# Design review: a nanobody against an Arthrobacter EthD domain

Target, an EthD domain-containing protein from an unclassified Arthrobacter: MPTSIYFVQTNAVGGEDEEFNHWYDNVHLPEILQIPGFVAAQRFEFDAEATTAPAPDYRYVAVYEVEGSGAEAAAALRRAIPLLQMSETLDASRSLVLYKAITDRIVAP

Starting binder, a 114-residue nanobody: QVQLVESGGGLVQAGGSLRLSCAASGSLASYEAVGWYRQAPGKQRELVAAITSDGYILYADSVKGRFTLSRDNAKNTVYLQMNSLKPEDTAVYYCNVRKGKDYWGQGTQVTVSS

This is the structural model for those sequences.
Amino acid sequence: MPTSIYFVQTNAVGGEDEEFNHWYDNVHLPEILQIPGFVAAQRFEFDAEATTAPAPDYRYVAVYEVEGSGAEAAAALRRAIPLLQMSETLDASRSLVLYKAITDRIVAP
Amino acid sequence: QVQLVESGGGLVQAGGSLRLSCAASGSLASYEAVGWYRQAPGKQRELVAAITSDGYILYADSVKGRFTLSRDNAKNTVYLQMNSLKPEDTAVYYCNVRKGKDYWGQGTQVTVSS
């Protein structure tokens, strides 16, 4: 069970979504999961067809599950950044926030 | 503007060892990161082992306990000691340094036979 999540909101540089998603899915996620404390990841895209909500500032979300100390995972991520293969298709406007779990995972019957 | 020369690859039987070397044209201490990545046919290039300028080392889970990254600053050379080699370690191994952007060597083939 995760103790925290990293909630990461991103966009692709305009017109680069295909290359951005390829890099994110095949290079970036696997590399992040090598960092101590990061145990699982899933990516999401804004579903314009499923909602009447206005388009958000960020089209893509990555959720990383963290086990153990969130502070130690955050420090490990910060130190590991120079080791990550980054893509020029990742837009500079992004948000990276650590949230700690305040409940157990609750599953529908 | 940065030149990297890998050596030490080859054919080895499973359970064997190899030591890869990468000679850099510039000072290792000037790089943000130095390390090794590998690419098997049909797969993406993946991290094997790398070290930051401040000494943080990250190993891929698949190689922890078997591979050891080291540096010789006097020779501007980084090494990868690969022990207990497995067929799945077969790949082209690339030396990498980061200084503003990534620089890559030409690669050295490692082939592990079963």

The site centred on target residues R79 to Q85, a helix end and the loop after it, which the binder met with all three CDRs and its framework. Other binder contacts reached target H22, N26, Q34 and I35. Numbering is sequential along each chain rather than by an antibody scheme, and every change was to the binder.

All structures and binding effects here were computed, and only experiments could confirm them.

## 1. I51→A

I51 in CDR2 only grazed target L83. With alanine swapped in, the binder was predicted to bind much like the starting design. A51 grazed L83 too, while binder A33 and R98 lost their packing on target P82 and small contacts formed elsewhere. The larger side chain apparently added little, and the change was not kept.

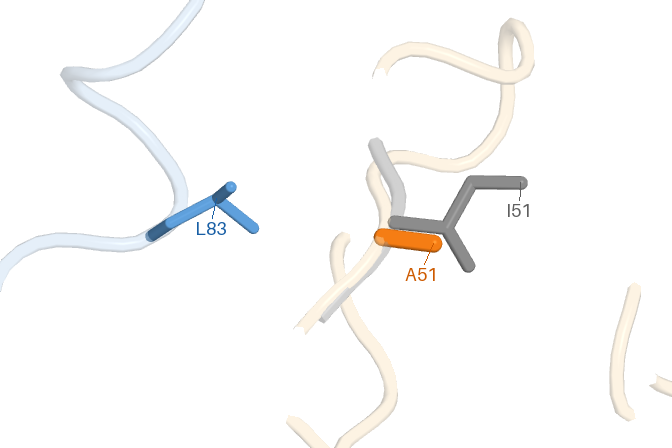
I51→A beside target L83, with the old side chain gray, the new one orange and target residues blue. Dashes in these pictures mark polar contacts in a single prediction; the discussion ignores those that don't recur across predictions.

## 2. Y59→W and R98→Q

Y59 in CDR2 brushed target Q34. R98 in CDR3 packed on target P82 and hydrogen-bonded to the backbone of I81, P82 and L84. The double mutant was expected to bind less tightly, and was dropped. W59 still only brushed Q34, while Q98 kept the packing without the hydrogen bonds. Removing a positive charge near backbone carbonyls may have hurt, though neither change was tried alone.

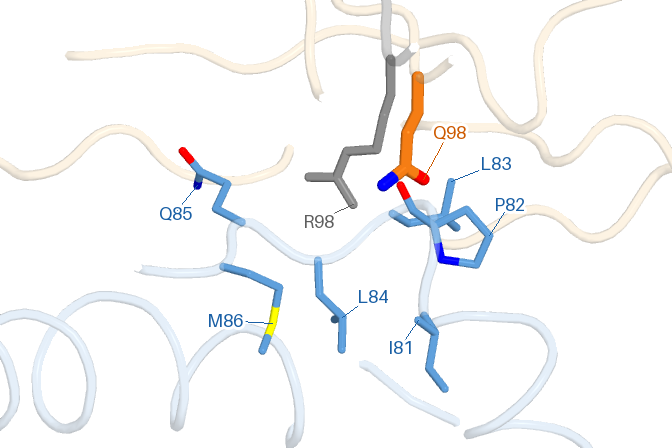
R98→Q beside target I81 to M86.

## 3. D54→W and R98→E

D54 in CDR2 formed a salt bridge with target R79, and R98 bonded to the target backbone around P82. In the model, this pair seemed to hurt binding badly. No reliable complex emerged. Glutamate would suit carbonyl oxygens poorly and tryptophan cannot form a salt bridge, so either could have been responsible.

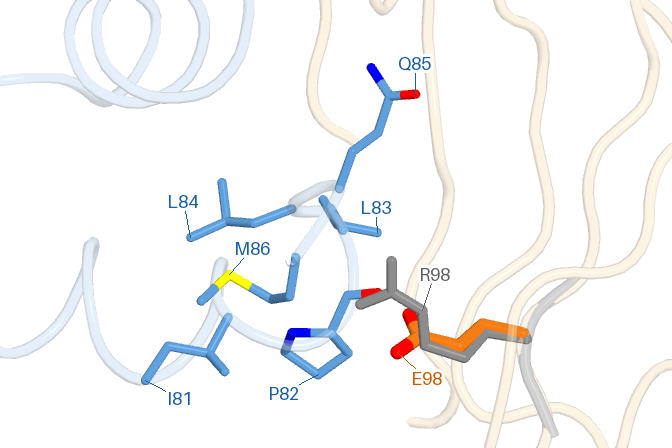
R98→E laid onto the earlier design's pose, beside target I81 to M86.

## 4. T52→N

T52 in CDR2 packed on target P82 and L83. With asparagine there, predicted affinity held about level. N52 hydrogen-bonded to the backbone of target R79 and still touched L83, but binder D54 lost its salt bridge. Gain and loss may have cancelled, and the starting design stayed in place.

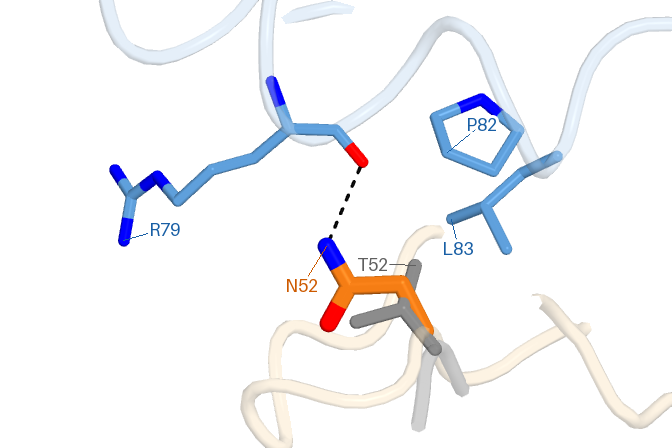
T52→N beside target R79, P82 and L83.

## 5. A33→I

A33 in CDR1 rested against target P82. Isoleucine was a severe downgrade to predicted binding. The binder had no dependable placement, probably because a branched side chain did not fit where a methyl group met the proline ring.

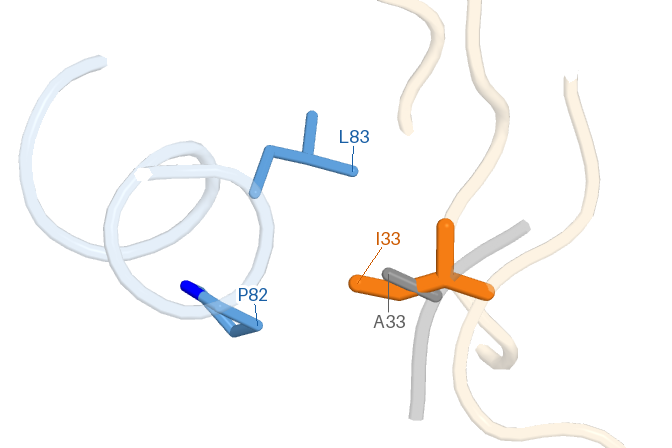
A33→I beside target P82 and L83.

## 6. Y56→E

Y56 in CDR2 lay on target R79 and A80. Modelling glutamate suggested far poorer binding. The way the chains met became uncertain. Although an acid might pair with R79, the broad surface of the ring appeared to matter more.

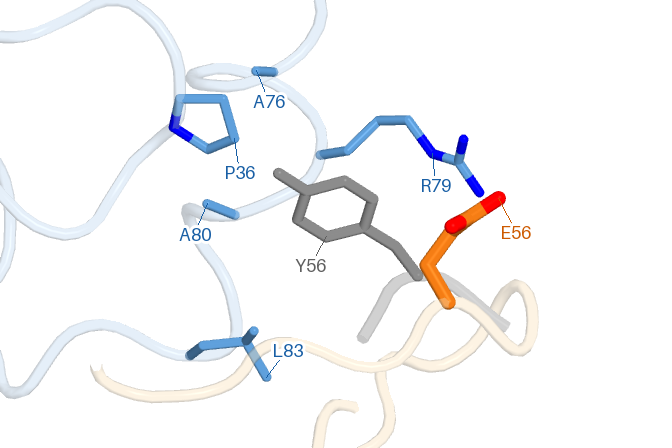
Y56→E laid onto the earlier design's pose, beside target P36, A76, R79, A80 and L83.

## 7. T52→K

T52 sat against target P82 and L83. With lysine swapped in, the binder ended up much weaker in the prediction. It found no convincing fit. The long side chain may have been crowded, and its charge would have been near target R79.

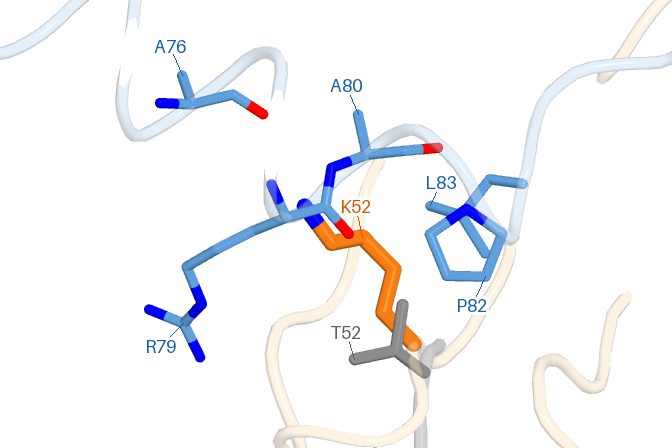
T52→K laid onto the earlier design's pose, beside target R79, P82 and L83.

## 8. R98→K

R98 packed on target P82 and made hydrogen bonds to the surrounding backbone. The lysine mutant was expected to bind more tightly, and became the best design so far. K98 kept the packing but lost the hydrogen bonds, so the contacts did not explain the gain. Unlike glutamine and glutamate, lysine preserved the positive charge, which may suit the carbonyls exposed at a helix end.

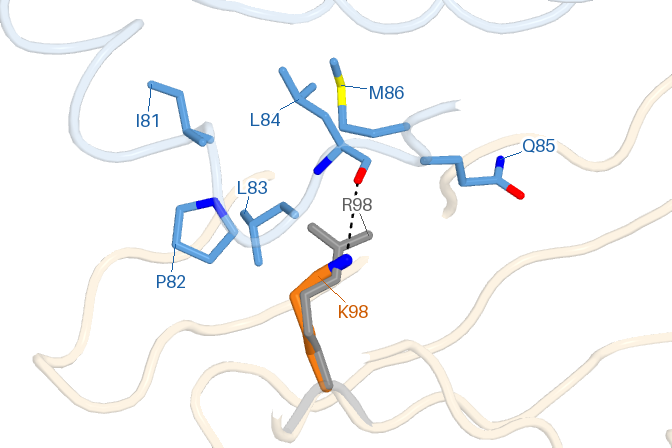
R98→K beside target I81 to M86.

## 9. A33→I

The alanine against target P82 was replaced with isoleucine again, now with K98 present. The change seemed to hurt computed binding severely. Again there was no trustworthy complex, so the slimmer residue at binder position 98 had apparently made no room.

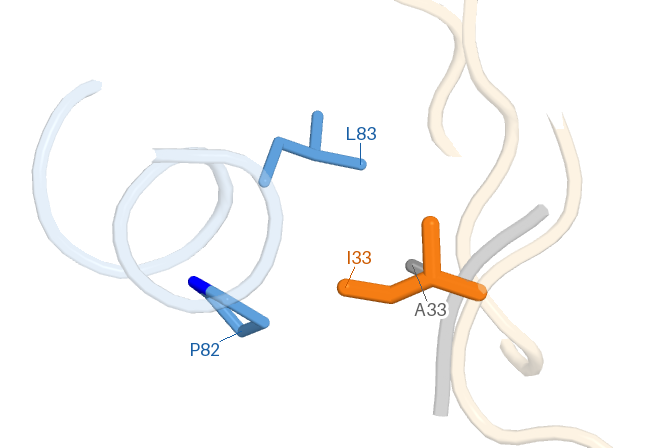
A33→I next to target P82 and L83.

## 10. A33→L

The same contact with target P82 was given to leucine, which branches farther from the backbone. As a result, predicted affinity fell sharply. No clear binding arrangement remained, suggesting a problem of size rather than branch position.

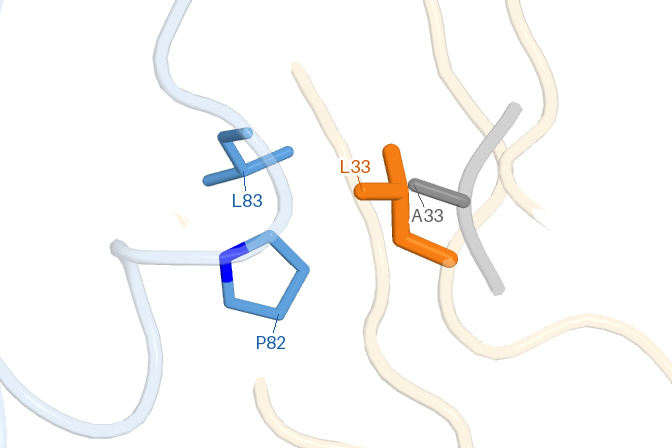
A33→L beside target P82 and L83.

## 11. V34→L and T52→N

V34 in CDR1 had no lasting target contact, while T52 packed on target P82 and L83. The pair was an upgrade to predicted binding, and both changes joined K98 in the best design so far.

N52 again bonded to the backbone of target R79, and binder D54 again lost its salt bridge. L34 made no steady contact but may have adjusted the nanobody's internal packing. T52→N had been neutral alone, but that was before K98, so the credit could not be assigned.

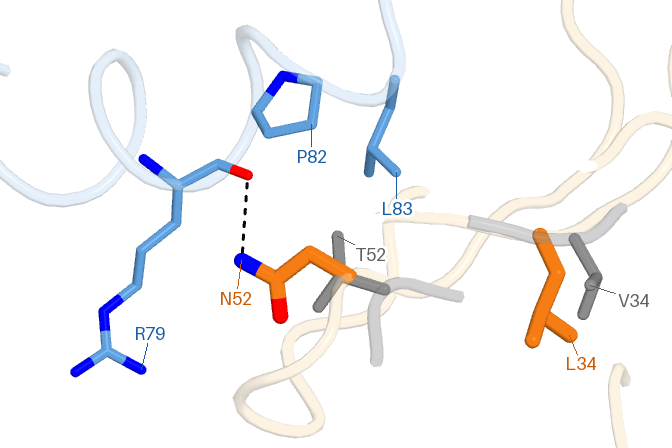
T52→N and V34→L, shown with target R79, P82 and L83.

## 12. N52→D and Y56→L

N52 bonded to the backbone of target R79, and Y56 now covered target R79, A80 and L83. Modelling the pair suggested much poorer binding. The complex could not be placed reliably. Aspartate lacks asparagine's hydrogen-bond donor and leucine offers less surface than a ring, so either or both may have mattered.

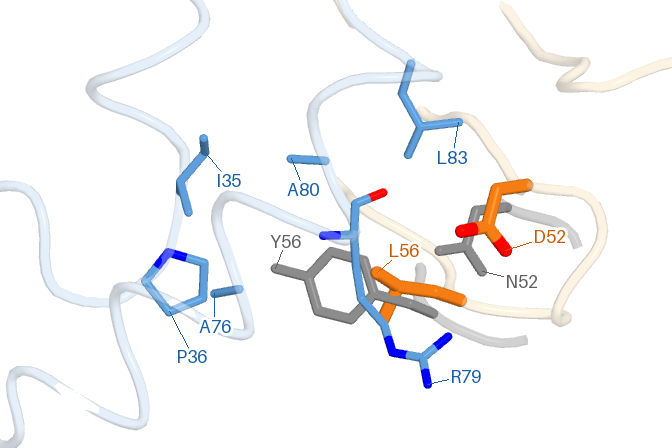
N52→D and Y56→L, shown with target R79, A80 and L83.

## 13. N52→F

N52 held its hydrogen bond to the backbone of target R79. Swapping in phenylalanine left a far weaker predicted binder. No credible fit was found. Together with the lysine variant, this suggested room for only a small side chain.

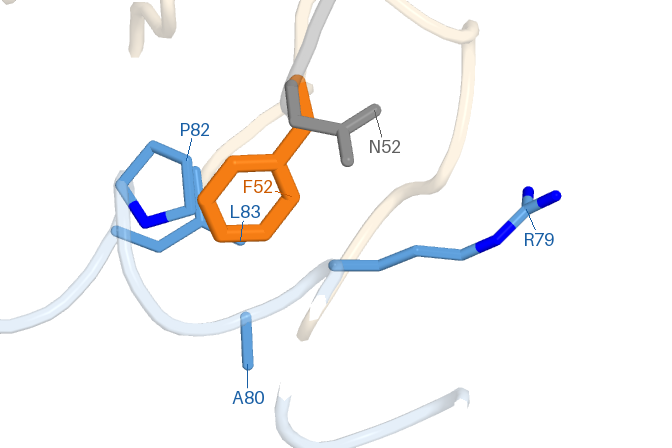
N52→F laid onto the earlier design's pose, beside target R79, A80, P82 and L83.

## 14. Y56→R

Y56 spanned target R79, A80 and L83. The arginine mutant was expected to bind far less tightly. Its position on the target was unresolved. Repulsion from R79 was possible, but glutamate had fared badly too, making loss of the ring the simpler explanation.

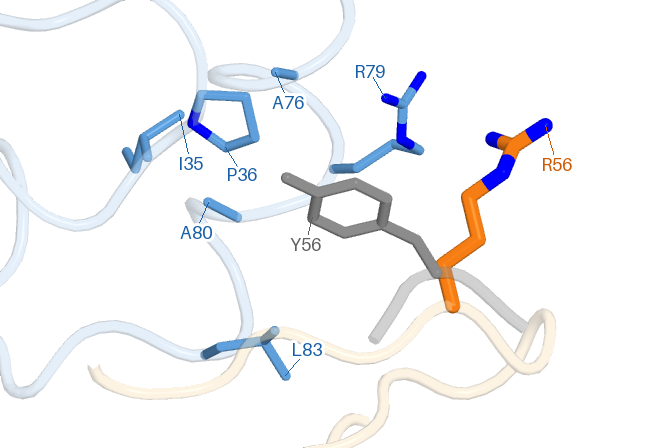
Y56→R beside target P36, A76, R79, A80 and L83.

## 15. A33→L

Leucine again replaced the alanine touching target P82, this time alongside L34 and N52. It seemed very damaging to modelled binding. The complex was once more uncertain, so the neighbouring changes had apparently not opened up this spot.

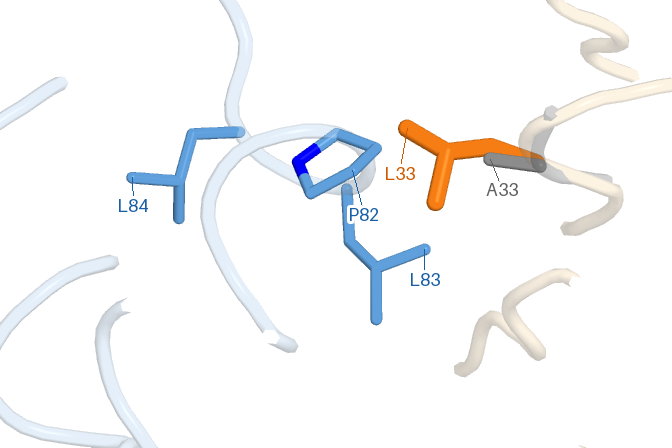
A33→L laid onto the earlier design's pose, beside target P82, L83 and L84.

## 16. Y56→N

The tyrosine over target R79, A80 and L83 gave way to a small, neutral amide. As a result, computed affinity dropped steeply. No dependable complex formed in the model, probably because asparagine could not cover this largely nonpolar patch.

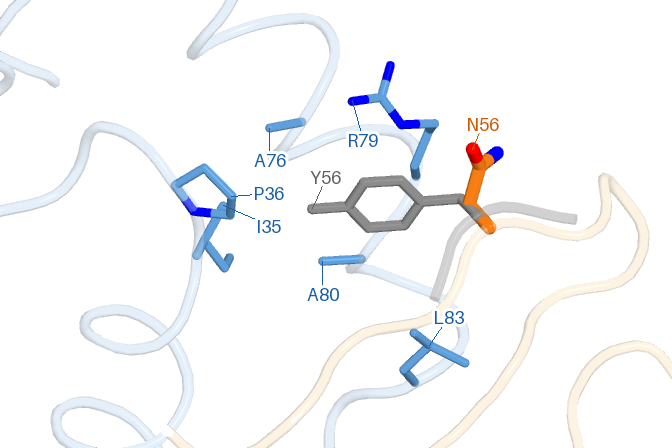
Y56→N beside target P36, A76, R79, A80 and L83.

## 17. E32→K and A33→D

In CDR1, E32 skimmed target P82 and A33 packed on it. The pair was a large downgrade to predicted binding. K32 made no steady contact, D33 only grazed target P82 and L83, and binder Q44, R45 and L58 each lost a contact. A carboxylate beside nonpolar residues was a plausible cause, although the changes were not separated.

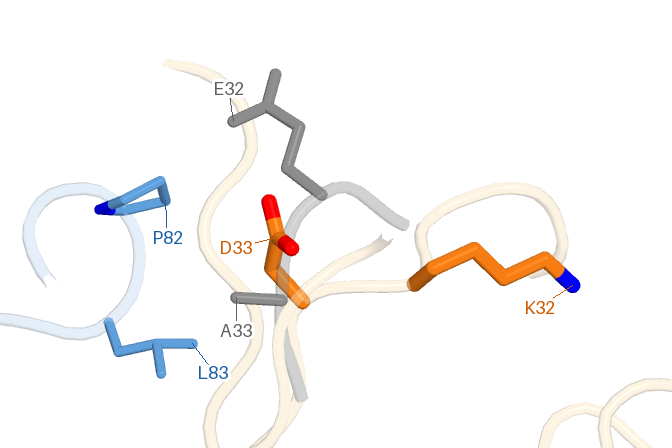
E32→K and A33→D, shown with target P82 and L83.

## 18. Y56→W

Y56 packed on target R79, A80 and L83. Modelling tryptophan suggested better binding, and the change was kept. W56 retained those contacts and also reached target P36 and A76. Binder L58 and D61 stopped packing on target Q34, while binder Q44 picked up target N26. The larger ring probably covered more of the patch, consistent with the poor showing of every nonaromatic replacement.

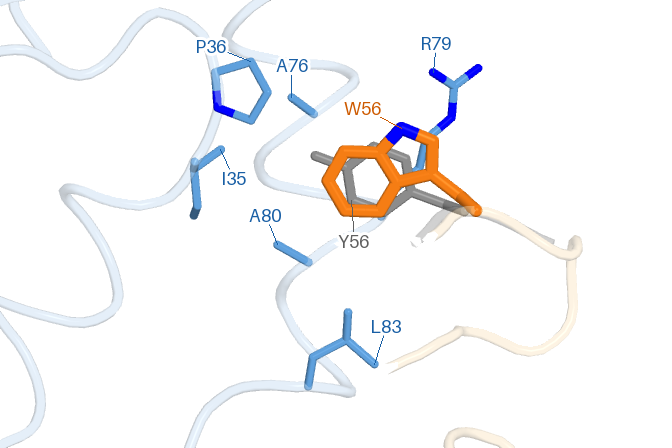
Y56→W beside target P36, A76, R79, A80 and L83.

## What this target wants from a binder

The best design overall carried V34→L, T52→N, Y56→W and R98→K. Its modelled interface was confident, and it was predicted to bind far better than the start.

Final binder: QVQLVESGGGLVQAGGSLRLSCAASGSLASYEALGWYRQAPGKQRELVAAINSDGWILYADSVKGRFTLSRDNAKNTVYLQMNSLKPEDTAVYYCNVKKGKDYWGQGTQVTVSS

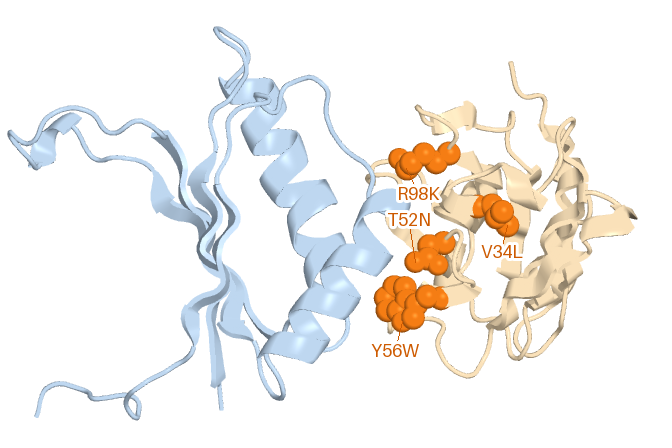
The final complex, with the target pale blue, the binder pale orange and the side chains that differ from the start as orange spheres.

The predictions favored a large aromatic at binder position 56, with tryptophan best, lying across target P36, A76, R79, A80 and L83. Against target P82 they favored alanine at binder position 33 and lysine at 98. Position 52 suited a small, neutral polar residue, with asparagine bonding to the backbone of target R79. Binder L34 was favored in combination with it, while the salt bridge from binder D54 appeared dispensable.

The rest of the interface was never varied. Binder A50 and L58 packed on target L83, and framework residues Y37, Q44, R45 and D61 hydrogen-bonded to target L83, H22, Q85 and Q34, respectively.

The predictions argued against bulk at binder positions 33 and 52 and against losing the ring at 56. Less firmly, because these changes came in pairs, they also disfavored acids at 33 and 52 and removal of the positive charge at 98.